# Antibody variants against an Empedobacter RNA polymerase alpha C-terminal domain-containing protein

The target is an RNA polymerase alpha subunit C-terminal domain-containing protein from Empedobacter.

Target sequence: MKNNKIHSSSLSTKAKNTLSDFYWLTIGGKKIYKEISFSDVEPVNLAQISKLRNVGIITIKELTNFCKENDINYKAYKKPVDNRGRNKKQKQHA

Starting antibody Fv, numbered sequentially along each chain: VH: EVQLVQSGAEVKKPGESLKISCKGSGYTFTDYLIGWVRQMPGKGLEWMGIIIPIRGSTRYSPSFQGQVTISADKSITTAYLQWSSLKASDTAMYYCARYTEESYFAYWGQGTLVTVSS VL: DIVMTQTPLSSPVTLGQPASISCRSSQSIVSRHGKTELSWLQQRPGQPPRLLIYDVSNRFSGVPDRFSGSGAGTDFTLKISRVEAEDVGVYYCMQSVGGTFTFGGGTKVEIK

All structures and outcomes here are computed predictions, not measurements, and real binding may differ.

## Light CDR1 and heavy CDR3

The first substitution is light E37I, and the predicted verdict is destabilizing for binding. In the parent, meaning the best design so far, this CDR1 glutamate forms a salt bridge with target K30. Isoleucine cannot pair with that charge, which may explain the loss, but the new complex is too uncertain for its contacts to be read. Light E37 stays.

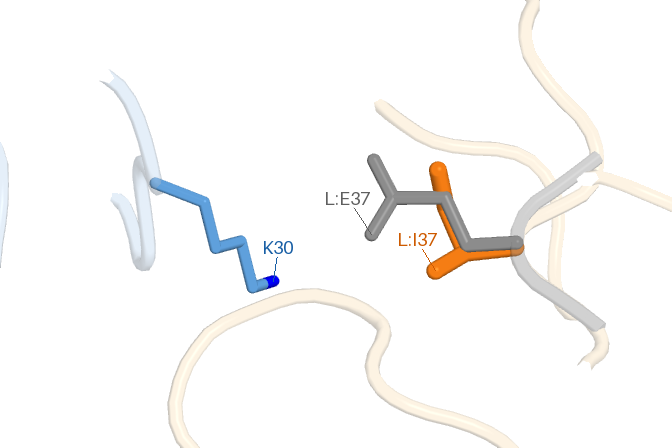
Light E37I laid onto the parent's pose near target K30, with the old side chain gray, the new one orange and target residues blue. These views use one predicted model apiece and draw its polar contacts as dashes; some don't hold up in repeat predictions, and the text doesn't count them.

With heavy S103A, the binder is predicted to hold the target more firmly. The CDR3 serine has no consistent partner on the target, and alanine only grazes target K30. More changes elsewhere: heavy R55 gains hydrogen bonds to target S20 and to the side chain and backbone of target N17, while giving up packing against target D21. Heavy Y99 and E101 also stop packing against target K30 and K31, respectively. The benefit may therefore be indirect, arising from how the loops settle. This design becomes the parent.

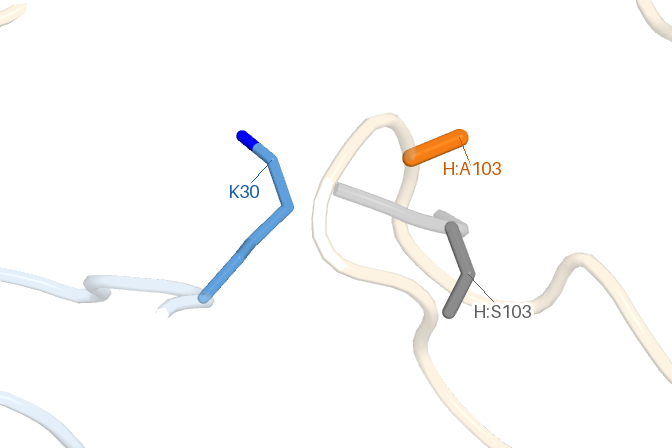
Heavy S103A beside target K30, with the old binder laid onto the new pose.

Light R32Q leaves the modelled hold on the target about as it was. Arginine lies against target I27 and hydrogen-bonds to the backbone of target E42 and P43, whereas the shorter glutamine hardly reaches any of them. Those bonds apparently add little net benefit, perhaps because water can replace them. The parent keeps its arginine.

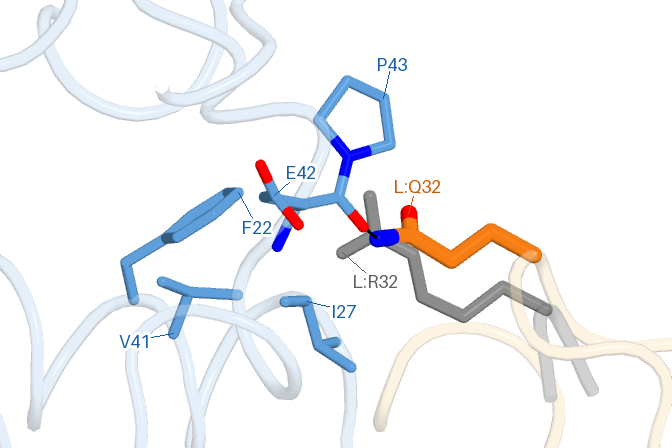
Light R32Q with target F22, I27, V41, E42 and P43.

For heavy Y104K, the computed verdict is destabilizing for binding. The tyrosine hydrogen-bonds to the backbone of target G28 and rests against target G28 and K30. Lysine finds no lasting contact, plausibly because it lacks the ring that fits this loop. Heavy Y99, heavy E101 and light S96 pick up contacts with target K30, but these do not compensate, and the substitution is dropped.

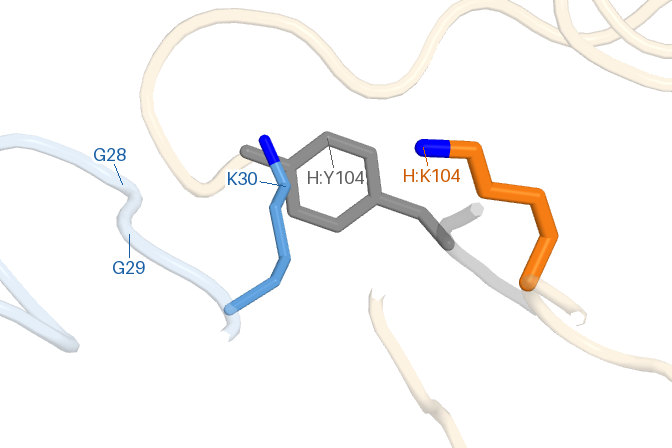
Heavy Y104K with target G28, G29 and K30.

## Heavy CDR2 at target W24 and L25

With heavy I52V, the binder is expected to grip the target more firmly. Isoleucine packs against D21, W24 and L25 on a target helix. Valine, one carbon smaller, keeps the hydrophobic partners and loses the contact with the aspartate. It may fit better because it covers the nonpolar patch without crowding a charged group. Heavy I52V joins S103A in the parent.

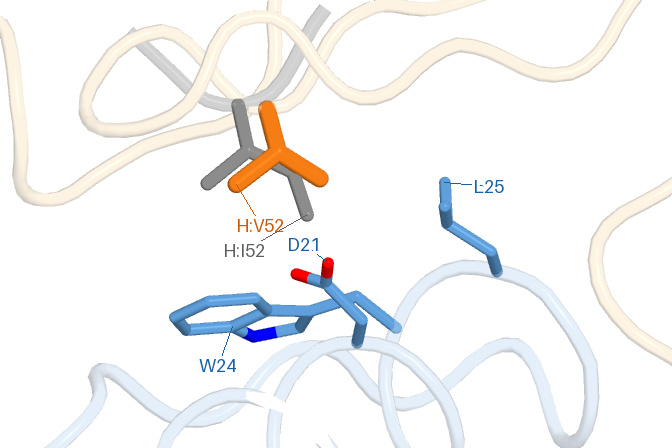
Heavy I52V with target D21, W24 and L25.

Heavy V52K leaves the predicted hold far looser than the parent's. Lysine still meets target W24 but no longer L25. Packing also disappears between heavy I50 and target L25, and between heavy D31 and target I32. A long, charged side chain probably suits this hydrophobic patch poorly, and a salt bridge gained between light E37 and target K30 does not rescue it. Valine stays.

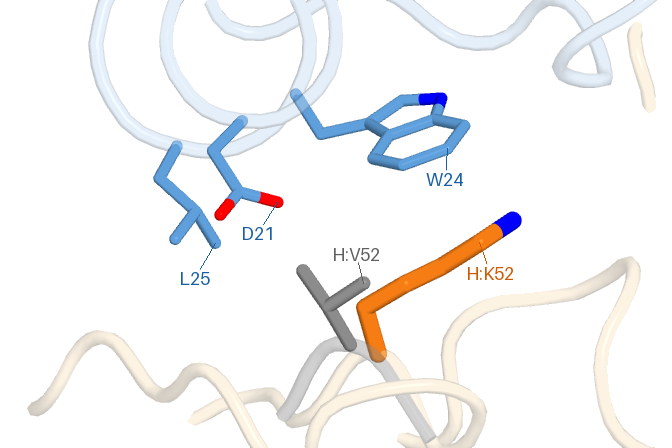
Heavy V52K with target D21, W24 and L25.

## Heavy CDR3 at the target loop

Heavy Y104D is predicted to be strongly destabilizing for binding. Aspartate keeps the packing against target K30 and adds a salt bridge to it, but loses tyrosine's hydrogen bond to the target G28 backbone. Farther away, heavy R55 loses its bonds to target N17 and S20. A complementary charge seems a poor replacement for the reach and shape of tyrosine, and the parent is unchanged.

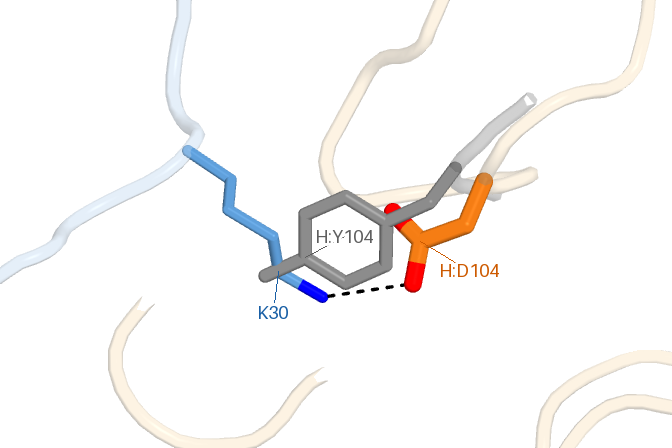
Heavy Y104D beside target K30, with the old binder laid onto the new pose.

With heavy Y104S, the modelled binder holds the target far less firmly. Serine has a hydroxyl too, yet it maintains neither the bond to target G28 nor the packing against target K30. The binder shifts, and heavy Y32, L33 and I50 come away from target I32, W24 and L25, respectively. Taken with lysine and aspartate, this suggests that the tyrosine ring positions its hydroxyl and helps seat the antibody. Tyrosine is retained.

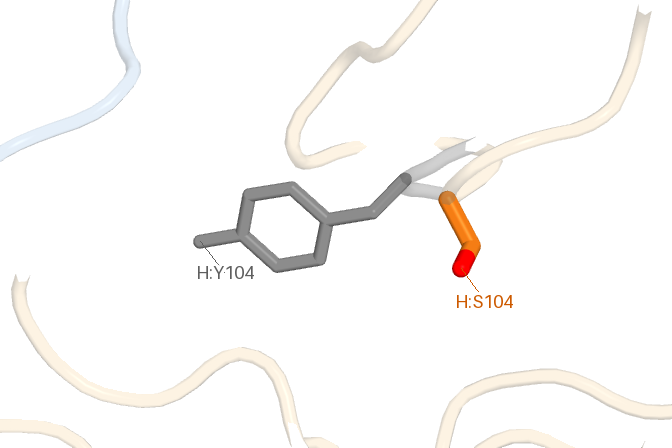
Heavy Y104S, with the old binder laid onto the new pose and no target residue near enough to draw.

## Heavy CDR2 around target D21

Heavy R55N loosens the expected hold on the target. Arginine forms a salt bridge with target D21, hydrogen-bonds to target N17 and S20, and lies against that same N17. Asparagine offers only a hydrogen bond to target D21, and heavy E101 also loses its packing against target I32. The short, neutral amide probably cannot span this polar stretch of helix, so arginine stays.

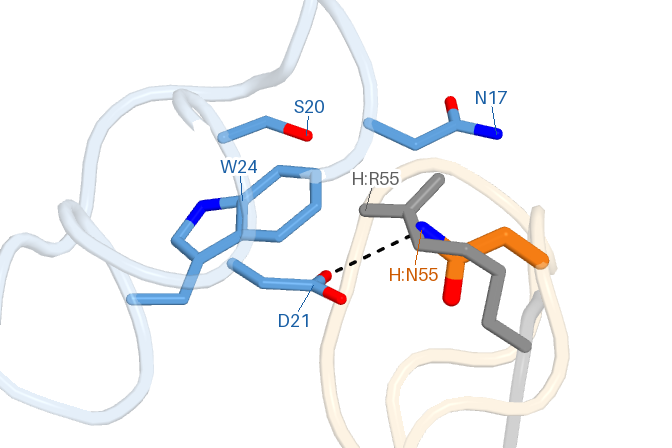
Heavy R55N with target N17, S20, D21 and W24.

For heavy S57Q, the predicted verdict is destabilizing for binding. Serine hydrogen-bonds to target D21. Glutamine trades that bond for packing against target D21 and R53 and a hydrogen bond to the latter's backbone. A small hydroxyl well placed against the carboxylate appears to be worth more than the wider contact. The parent keeps serine.

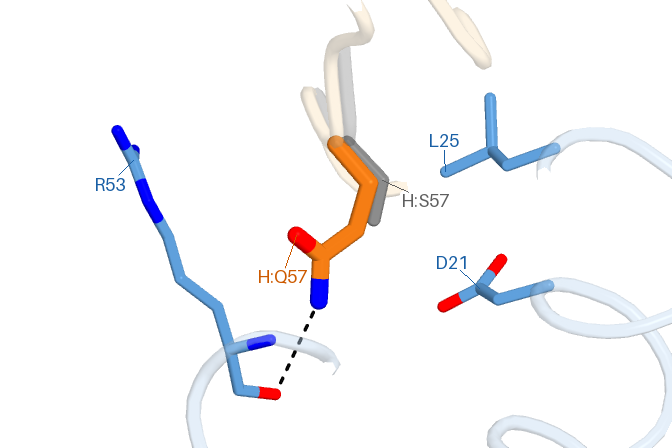
Heavy S57Q with target D21, L25 and R53.

## Both chains around target K30

With light E37W, the binder is computed to hold the target much less firmly. In this parent the glutamate only brushes target K30, while tryptophan packs against target G28 and K30. New hydrogen bonds join heavy Y104 to the target G29 backbone and light H33 to the target D40 backbone, and light D55 forms a salt bridge with target K30. These gains do not explain the result. Since isoleucine also fares poorly, the position may disfavor bulky hydrophobic groups. Glutamate stays.

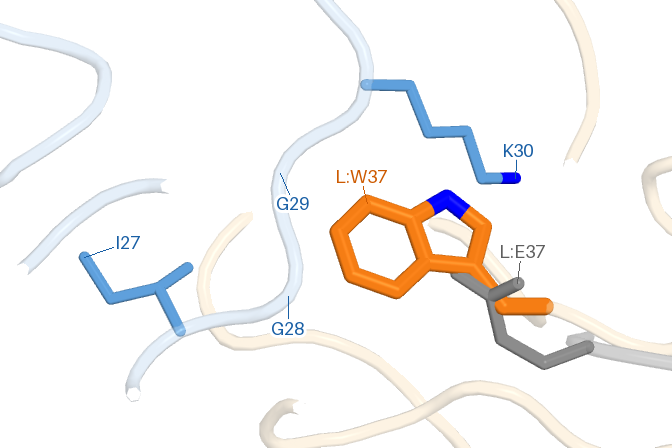
Light E37W with target I27, G28, G29 and K30.

Heavy E102W makes the predicted hold tighter than the parent's. Both glutamate and tryptophan make only marginal contact with target K30 from this CDR3 position, so the contacts offer no clear reason. An effect of the large ring on the loop's shape is one possibility. The substitution is carried forward with heavy I52V and S103A.

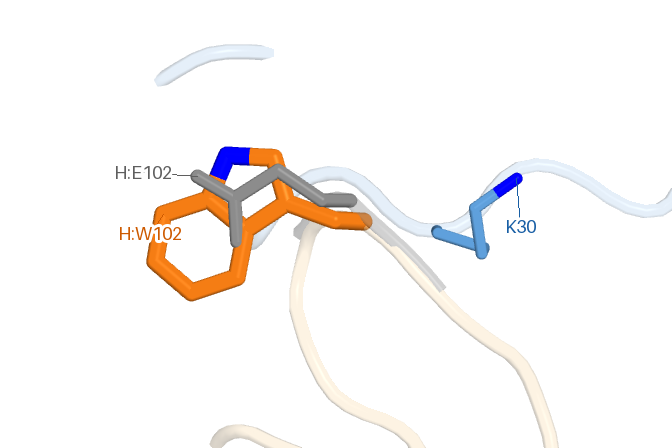
Heavy E102W beside target K30.

## Heavy CDR2 and CDR3 across the helix and loop

Heavy R55T is modelled as strongly destabilizing for binding. Threonine packs against target N17 and D21 and hydrogen-bonds to the latter, but arginine's salt bridge and its bonds to target N17 and S20 are gone. Heavy I54 gains packing against target W24, while heavy Y99 and light H33 lose theirs against target K30 and D40. As with asparagine, a neutral bond to the aspartate seems insufficient. The parent stands.

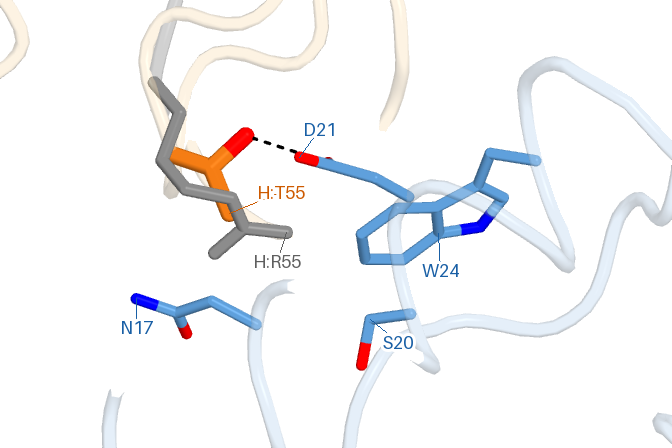
Heavy R55T with target N17, S20, D21 and W24.

With heavy E101D, the binder is expected to hold the target less firmly. Glutamate rests against target I32, whereas aspartate only skims target K30 and I32. The charge is the same, so the extra methylene probably supplies useful reach. Glutamate is kept.

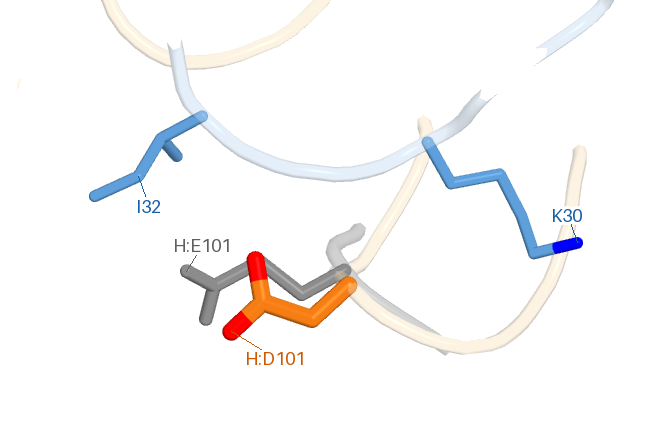
Heavy E101D with target K30 and I32.

Heavy W102K leaves the computed hold looser. Lysine, like tryptophan, scarcely meets target K30, so again the contacts do not account for the difference. Tryptophan outperforms both an acidic and a basic residue here, hinting that its bulk or nonpolar surface matters more than charge pairing. It remains in the parent.

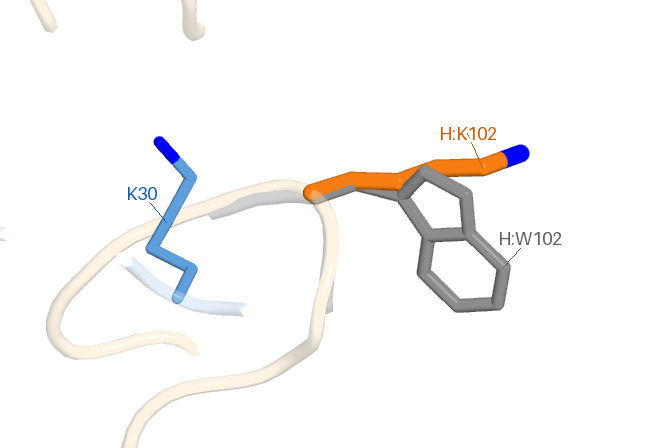
Heavy W102K beside target K30.

For heavy R59T, the predicted verdict is strongly destabilizing for binding. This CDR2 arginine lies along target L25 and hydrogen-bonds to its backbone, while threonine hardly reaches it. Heavy Y99 and E101 also lose their packing against target K30 and I32, although light E37 gains a salt bridge with target K30. The long side chain probably helps anchor the antibody on the helix, and it is retained.

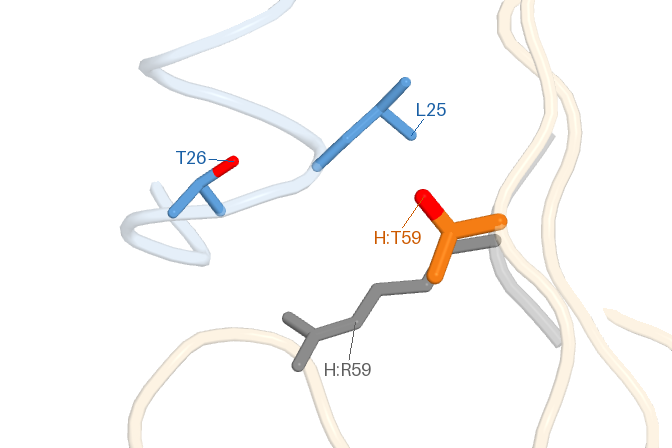
Heavy R59T with target L25 and T26.

## The whole interface

The best design carries heavy I52V/E102W/S103A with an unchanged light chain. It is predicted to bind far better than the starting antibody, and its interface is modelled with confidence.

Final sequence: VH: EVQLVQSGAEVKKPGESLKISCKGSGYTFTDYLIGWVRQMPGKGLEWMGIIVPIRGSTRYSPSFQGQVTISADKSITTAYLQWSSLKASDTAMYYCARYTEWAYFAYWGQGTLVTVSS VL: DIVMTQTPLSSPVTLGQPASISCRSSQSIVSRHGKTELSWLQQRPGQPPRLLIYDVSNRFSGVPDRFSGSGAGTDFTLKISRVEAEDVGVYYCMQSVGGTFTFGGGTKVEIK

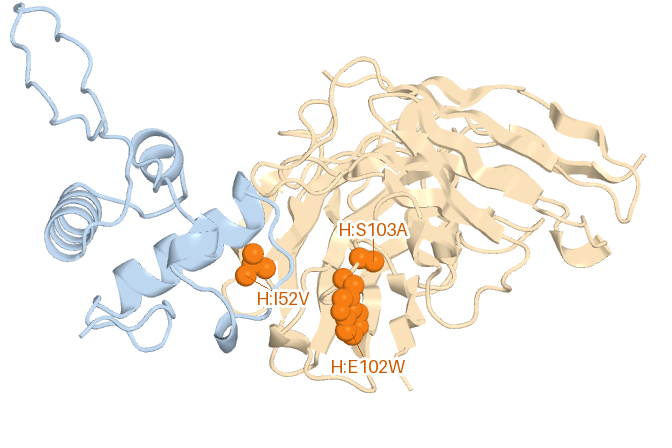
The whole final complex, with the target pale blue, the binder pale orange and side chains that differ from the start as orange spheres.

Against the target helix, the predictions favor arginine at heavy 55 for target N17, S20 and D21, supported by a small hydroxyl at heavy 57. They favor a compact hydrophobic valine at heavy 52, which covers target W24 and L25 together with heavy L33 and I50, and arginine at heavy 59 to reach the target L25 backbone.

Along the target loop from G28 to I32, they favor tyrosine at heavy 104 and the length of glutamate at heavy 101. Tryptophan at heavy 102 and alanine at heavy 103 help despite little direct contact. Light 32 accepts glutamine about as well as arginine.

The predictions argue against shortening heavy R55, R59 or E101, enlarging heavy S57 to glutamine, placing lysine at heavy 52 or 102, exchanging heavy Y104 for a small or charged residue, and putting bulky hydrophobic groups at light 37. An added salt bridge or broader contact does not by itself mean better predicted binding.